The starting design is a 64-residue minibinder with two helices and two strands, set against an exposed strand of its target, a DUF4426 domain-containing protein from Alteromonadales. All structures and binding effects described here are computed, and none has been measured.

Target: MKYLILLSSLFLTACSSTPSSFNITETMNIIALAEEHAPQGIKGVFKFKIKASGVVRGKVYLNTELDYRDRRSISVSIAPQLVPEFVQQYGEAPDSFFINKKIEVTGQAKRIKILFISNGRATEKYYYQTHVEINALEQIKLIG

Starting design: DRKEELLEEIKELVKEAKKDGESVIIVFFEGDDGEKVLPIDAYGKTLEELYEDIEYELAELEEE

The two are predicted to dock like this:
């Protein structure tokens, strides 16, 4: 946390206030900032309470809302190759271990375009989600 | 065939999103079974890498 504040203090005091939150208002602030700065999003240190998880083809998604399609949800995604490292460190697979846990995530919150294929055909429908991708074990720290 | 046409449609959508610098996830709807998710992550990948991922994920989806 202090490193992020120091890195951004000269540029913008407001940037040093990248929200870290266990409540919906602060999560929505992160989403809004990521969308405002799309496609690059925002880099920072974020705090989340994980309410739900899923696994899709080995990739683990940790979600701040019970329904990952909820527009208020942020998804923290863990690359499949990291899952064994999480098991080694935490004693359990991350999709199980982090449920109802509070975590600190260092990374980049980005807007992700969700595209729809319906009945074997591409559609023009889409919506946005906000993801933070984890490619190194150190990006996640357990708070409680 | 429909699979080849679908693959080309998906590649075109991903190409357009990549051109704008966007990261993309593709969601499939299969009638009343609900959605199936094909996570194609464009972040930091070349078009060639993305096309390979799309082909692999579609093949895996078809194999059940």
């Amino acid at each position: 946390m202090k490193y992020l504040i120091l890195l951004s203090s000269l540029f913008l005091t407001a940037c040093s206030s990248t929200p870290s939150s266990f409540n919906i208002t602060e999560t929505m602030n992160i989403i809004a900032l990521a969308e405002e700065h799309a496609p690059q999003g925002i880099k920072g240190v974020f705090k989340f309470k994980i309410k739900a998880s899923g696994v899709v083809r080995g990739k683990v998604y940790l979600n701040t809302e019970l329904d990952y399609r909820d527009r208020r949800s942020i998804s923290v995604s863990i690359a499949p190759q990291l899952v064994p490292e999480f098991v080694q460190q935490y004693g359990e697979a991350p999709d199980s271990f982090f449920i109802n846990k509070k975590i600190e995530v260092t990374g980049q919150a980005k807007r992700i375009k969700i595209l729809f294929i319906s009945n074997g055909r591409a559609t023009e429908k889409y919506y946005y989600q906000t993801h933070v991708e984890i490619n190194a074990l150190e990006q996640i720290k357990l708070i409680g | 065939d429909r699979k080849e046409e679908l693959l080309e449609e998906i590649k075109e959508l991903v190409k357009e999103a990549k051109k704008d610098g966007e990261s993309v996830i593709i969601v499939f709807f299969e009638g009343d079974d609900g959605e199936k998710v094909l996570p194609i992550d464009a972040y930091g990948k070349t078009l060639e890498e993305l096309y390979e991922d799309i082909e692999y994920e579609l093949a895996e989806l078809e194999e059940e």

The binder's first strand and the loop before it form backbone hydrogen bonds with target K113, L115, I117 and N119. On one face of this shared sheet, binder I25, V27 and F29 meet target I112, I114 and F116. On the other, the first helix covers target L115, I117 and the following loop. Acidic binder side chains pair with target R57, R69, R111, K113 and R121.

The first mutant, E22W with P39L, leaves predicted binding about the same. W22 trades salt bridges with target R111 and K113 for packing against those residues and target A38, P39 and Y128. Binder L39 reaches target Y61, while binder L13 and V37 lose contacts. The exchanges may cancel, and the starting design remains the running best.

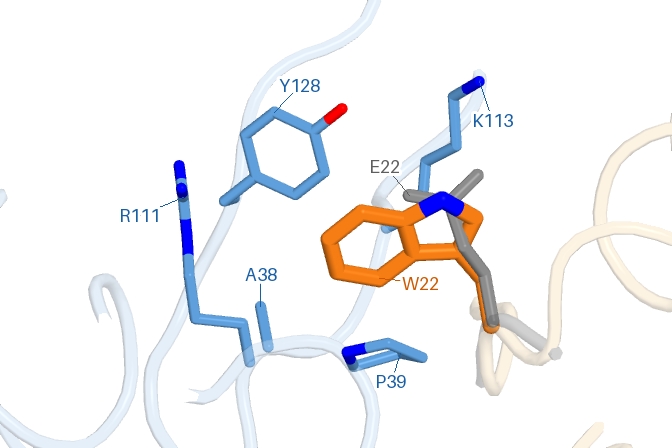
E22W beside target A38, P39, R111, K113 and Y128, with the old side chain gray, the new one orange and target residues blue. Each close-up shows one of several predicted models, with close polar atoms joined by dashes; a bond that most other predictions lack is treated as absent in the text.

S23L with I26W gives a predicted gain and becomes the running best. The pose shifts, moving the strand pairing along by one residue. Where I26 lay against target L115 and I117, W26 occupies the opposite face, among target Y61, I112, I114 and H131. L23 exchanges serine's hydrogen bonds for contact with target P39. The broad indole plausibly suits its partly aromatic surroundings, though neither replacement is tested alone.

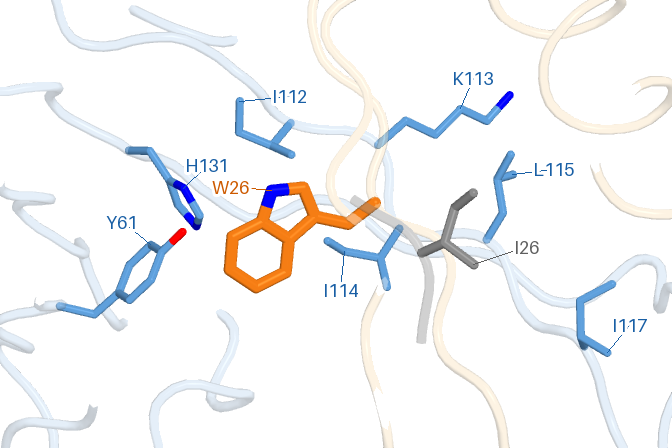
I26W with target Y61, I112, I114, L115, I117 and H131.

F28I with E57D brings a large predicted gain, and both are carried forward. I28 keeps the backbone bonds and the packing against target I114 and F116, but no longer reaches target Y68 and R69. D57 retains the salt bridge to target R57 and now also rests against it, while binder E9 pairs with target R121. Relief of crowding, isoleucine's preference for strands and a closer ion pair could each contribute.

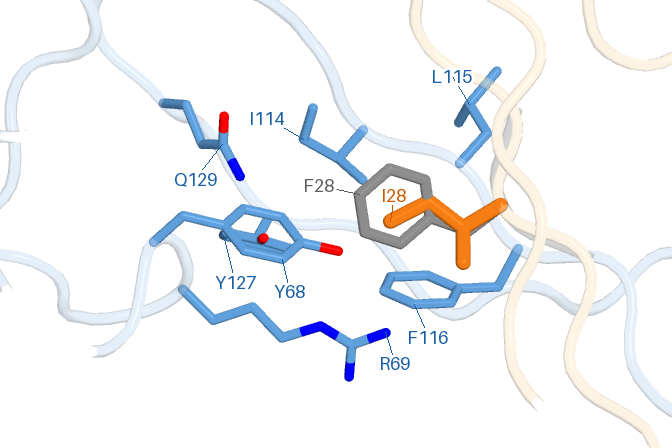
F28I near target Y68, R69, I114 and F116.

The mutant carrying I25L and W26V is expected to be a weaker binder and is set aside. L25 only grazes target L115, against which isoleucine sat firmly. V26 loses the tryptophan's packing and its backbone bonds to target K113 and L115, suggesting that this stretch of strand loosens.

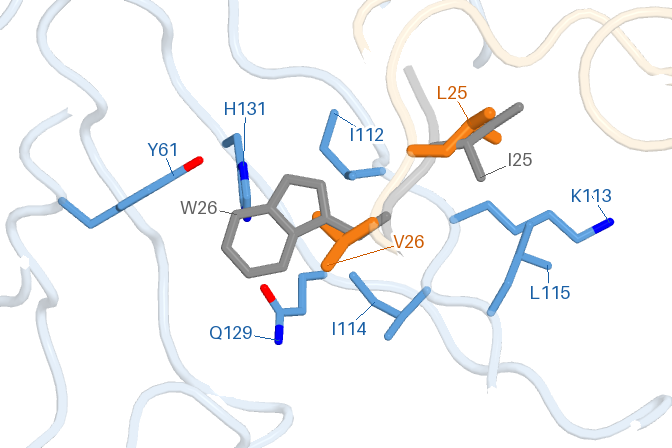
W26V and I25L among target Y61, I112, K113, I114, L115 and H131.

Combining E22M, V24A, E30R and L61Y produces a large predicted loss. The mutant cannot be placed reliably, so only the old contacts offer clues. E22 paired with target R111, V24 lay against target I112, and E30 bridged target R69 and K125, where arginine would probably be repelled. L61 contributed little contact.

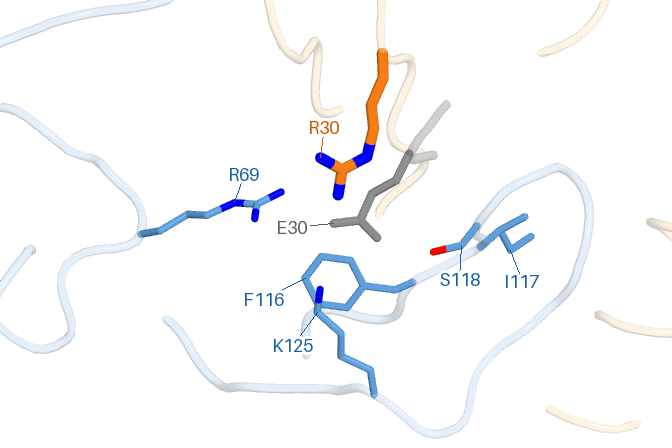
E30R, laid onto the earlier design's pose, near target R69, F116, S118 and K125.

E9A with I10A is expected to make a stronger binder and takes over as the running best. In the first helix, A9 gives up the salt bridge to target R121, but stays against target R121 and A122 and adds I117. A10 largely withdraws from target I117. Smaller side chains may let the helix settle more comfortably, although the contacts alone do not explain the gain.

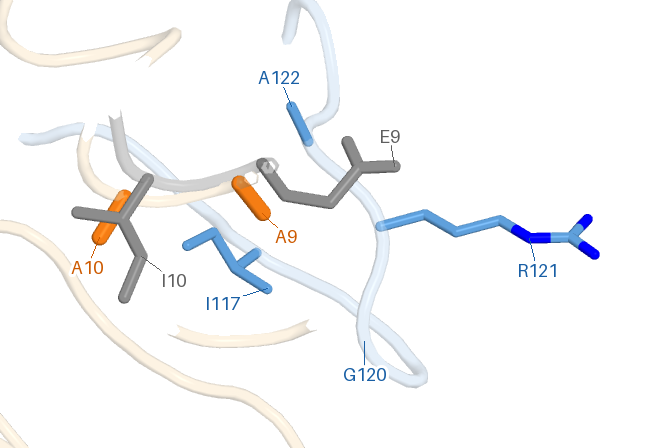
E9A and I10A facing target I117, G120, R121 and A122.

E35R with D57E incurs a large predicted loss. On the second strand, R35 replaces a salt bridge to target R69 with a positive charge close to target R69 and K125. E57 still pairs with target R57 but lacks aspartate's packing. Repulsion is a likely cause, and the longer acid may share the blame.

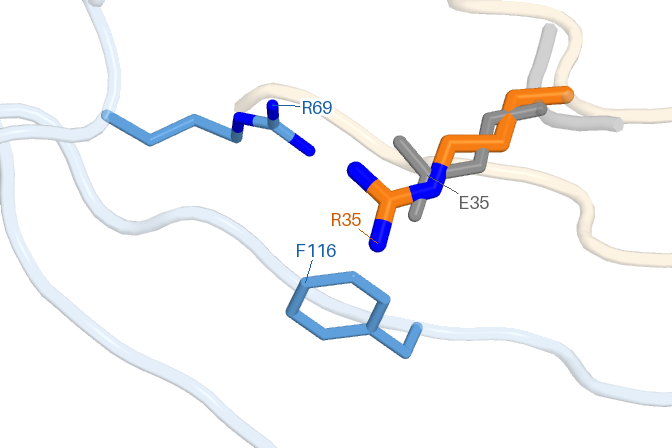
E35R beside target R69 and F116.

Together, E5D, L6I, F29I and V37I yield a predicted gain, and all are kept. D5 and I6 turn glancing contacts into firmer ones with target G120 and I117, respectively, while I29 draws back from target I117. I37, one carbon larger than valine, holds target V56 and extends to Y68. The benefit may be spread over several small adjustments of fit.

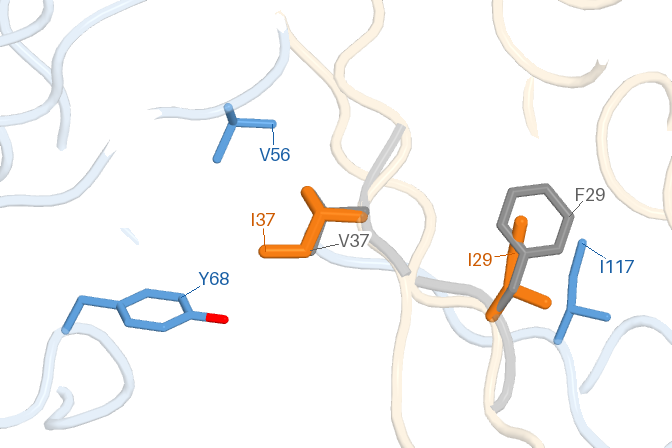
V37I and F29I with target V56, Y68 and I117.

With W26V and D57E, the design is expected to be a much weaker binder. V26 preserves the backbone bonds this time, but packs only against target I114, abandoning target Y61, Y68, I112 and H131. E57 again keeps its salt bridge without the packing. Strand pairing and matched charges apparently cannot make up for the lost side-chain fit.

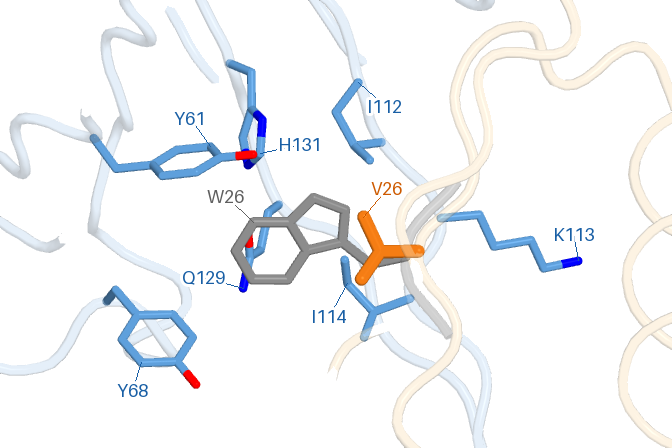
W26V among target Y61, Y68, I112, I114 and H131.

D5R with V24E makes no appreciable difference to predicted binding, so the running best stands. R5 leaves target G120 and lies near target R121. E24 keeps valine's contacts with target I112 and K113 but approaches target E133. Both like-charge encounters seem tolerated, perhaps because solvent screens them or because binder I29 regains its hold on target I117.

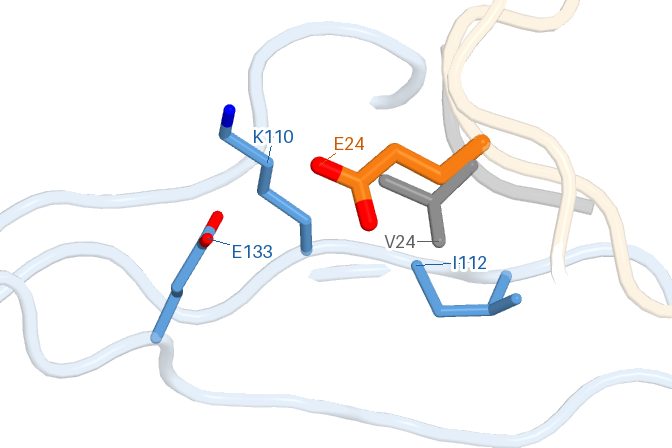
V24E near target K110, I112 and E133.

Predicted binding also holds level with L23Y and I25F, and neither is retained. Y23 loses leucine's contacts with target P39 and Q40, whereas F25 keeps target L115 and adds K113. A loss in the loop may be balanced by a gain on the strand.

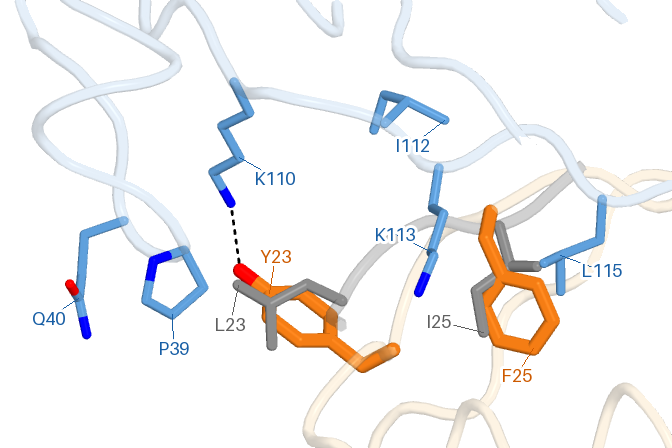
I25F and L23Y alongside target P39, Q40, K113 and L115.

The mutant with E12D, A17E, E35P and Y56P shows a large predicted loss, and no dependable bound arrangement emerges. Of the original residues, only E35 made a substantial contact, its salt bridge to target R69. Proline lacks a backbone amide hydrogen, so placing it in both the second strand and the second helix may also damage the binder's own fold.

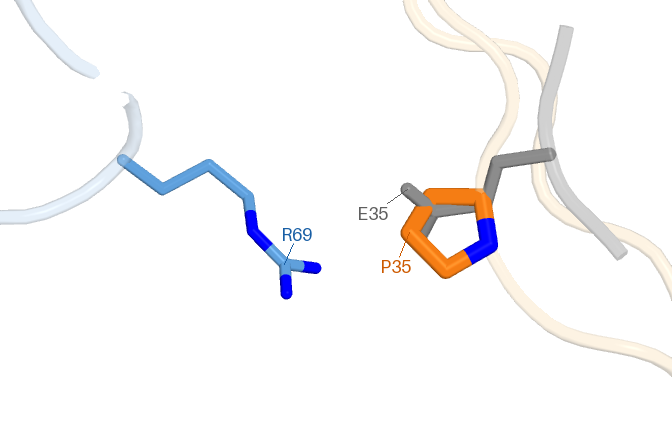
E35P beside target R69.

V24R with E30K is expected to give a far weaker binder. E30 had packed against target F116, hydrogen-bonded to target I117 and S118, and paired with target K125. K30 merely brushes target N119. The pose shifts, bringing R24 to target Y61 and I114 and detaching binder E22 and L23 from their partners. Reversing the charge at position 30 plausibly removes an anchor for the strand.

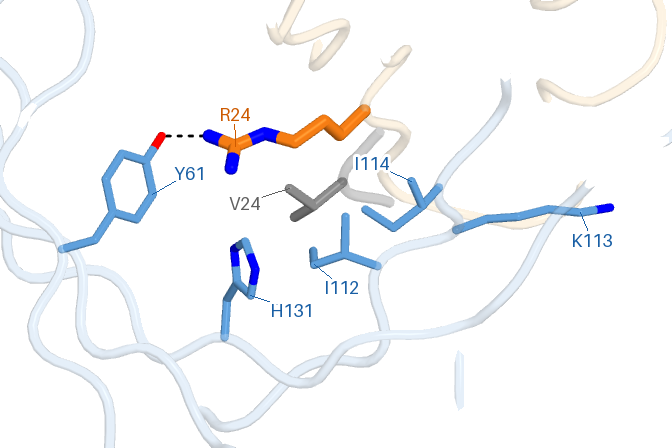
V24R, with the old binder laid onto the new pose, near target Y61, I112, K113, I114 and H131.

A10E with I37F leads to a large predicted loss. E10 makes more contact with target I117 than alanine did, but sets a charge against a nonpolar side chain. F37 touches target V56 and Y68 as isoleucine did, yet binder W26 loses target Y68. Either partial burial of the acid or crowding by the ring could be responsible.

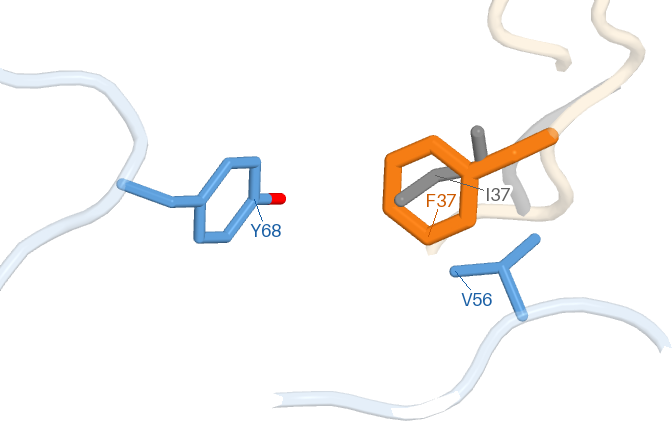
I37F against target V56 and Y68.

For V27A with I28M, the result is a predicted loss. A27 scarcely reaches target I117, which valine covered, while M28 preserves isoleucine's backbone bonds and its packing against target I114 and F116. The thinner cover at position 27 looks the likelier cause, and a new salt bridge from binder E64 to target R57 does not offset it.

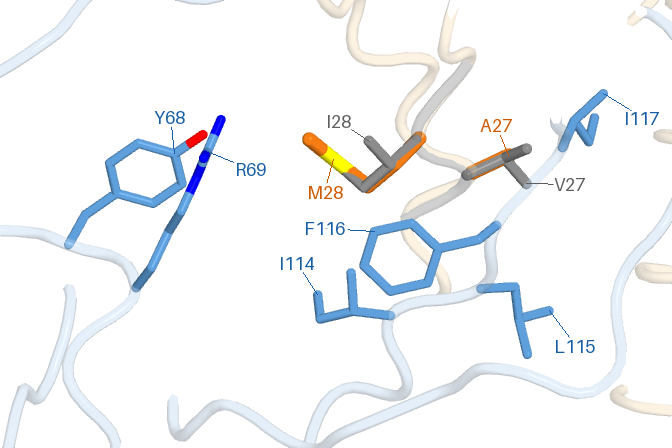
I28M and V27A with target I114, L115, F116 and I117.

E12Q with L23H leaves expected affinity essentially unchanged and is not adopted. Position 12 only skims target A122 with either side chain. H23 keeps contact with target P39 and lets go of Q40, suggesting some latitude at this edge of the interface.

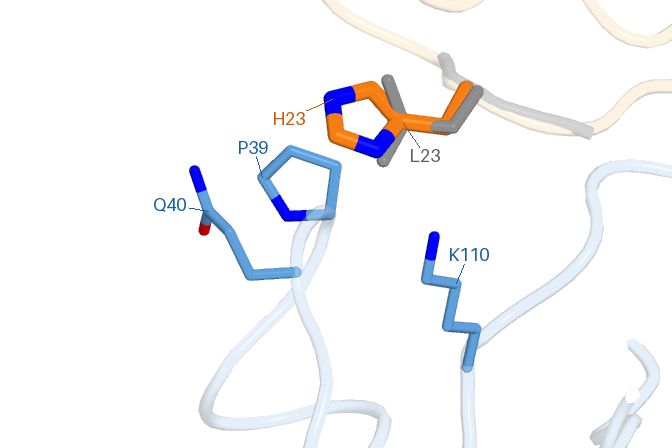
L23H near target P39, Q40 and K110.

I28M with D57Q is predicted to bind about as well as the running best, which stays in place. M28 again reproduces isoleucine's contacts, supporting the suspicion that V27A caused the earlier loss. Q57 exchanges the salt bridge to target R57 for a hydrogen bond, and binder I37 gains a backbone hydrogen bond to the same arginine, which may compensate.

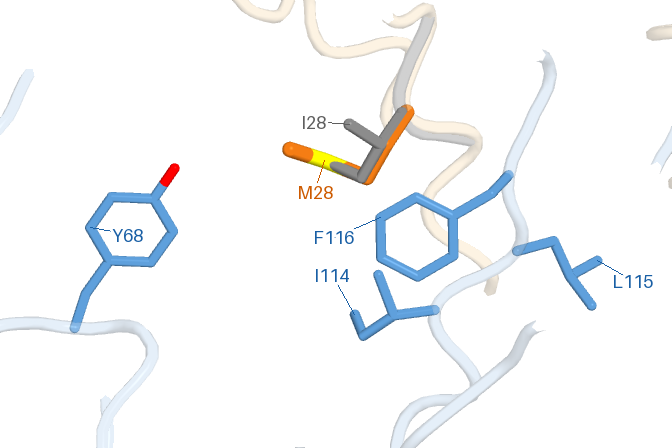
I28M beside target Y68, I114, L115 and F116.

The best design overall carries E5D, L6I, E9A, I10A, S23L, I26W, F28I, F29I, V37I and E57D. Its interface is modelled with confidence, and it is expected to be a much stronger binder than the start.

Final design: DRKEDILEAAKELVKEAKKDGELVIWVIIEGDDGEKILPIDAYGKTLEELYEDIEYDLAELEEE

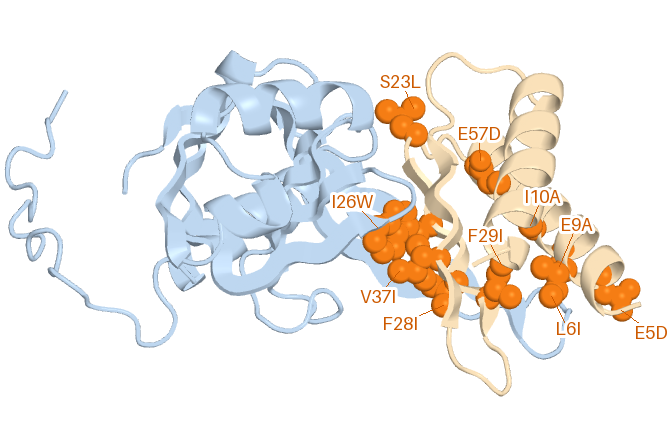
The final complex, with the target pale blue, the binder pale orange and the side chains that differ from the start as orange spheres.

The predictions favor a binder strand that pairs with target K113, L115 and I117 through positions 24, 26, 28 and 30. On one face, they favor tryptophan at 26 among target Y61, Y68, I112, I114 and H131, supported by isoleucine or methionine at 28 and isoleucine at 37. On the other, binder I6, L13, I25 and V27 cover target L115 and I117, with small residues at 9 and 10. Acids at binder positions 30 and 35 suit target K125 and R69, and at 57 aspartate or glutamine appears in better company than glutamate. Binder positions 5, 22 and 23 seem more forgiving.

Since the replacements come in groups, each of these preferences is an inference. Taken together, the predictions argue against shrinking binder residues 26 or 27, placing positive charge at 30 or 35, combining an acid at 10 with a bulky ring at 37, and introducing proline within the second strand or helix.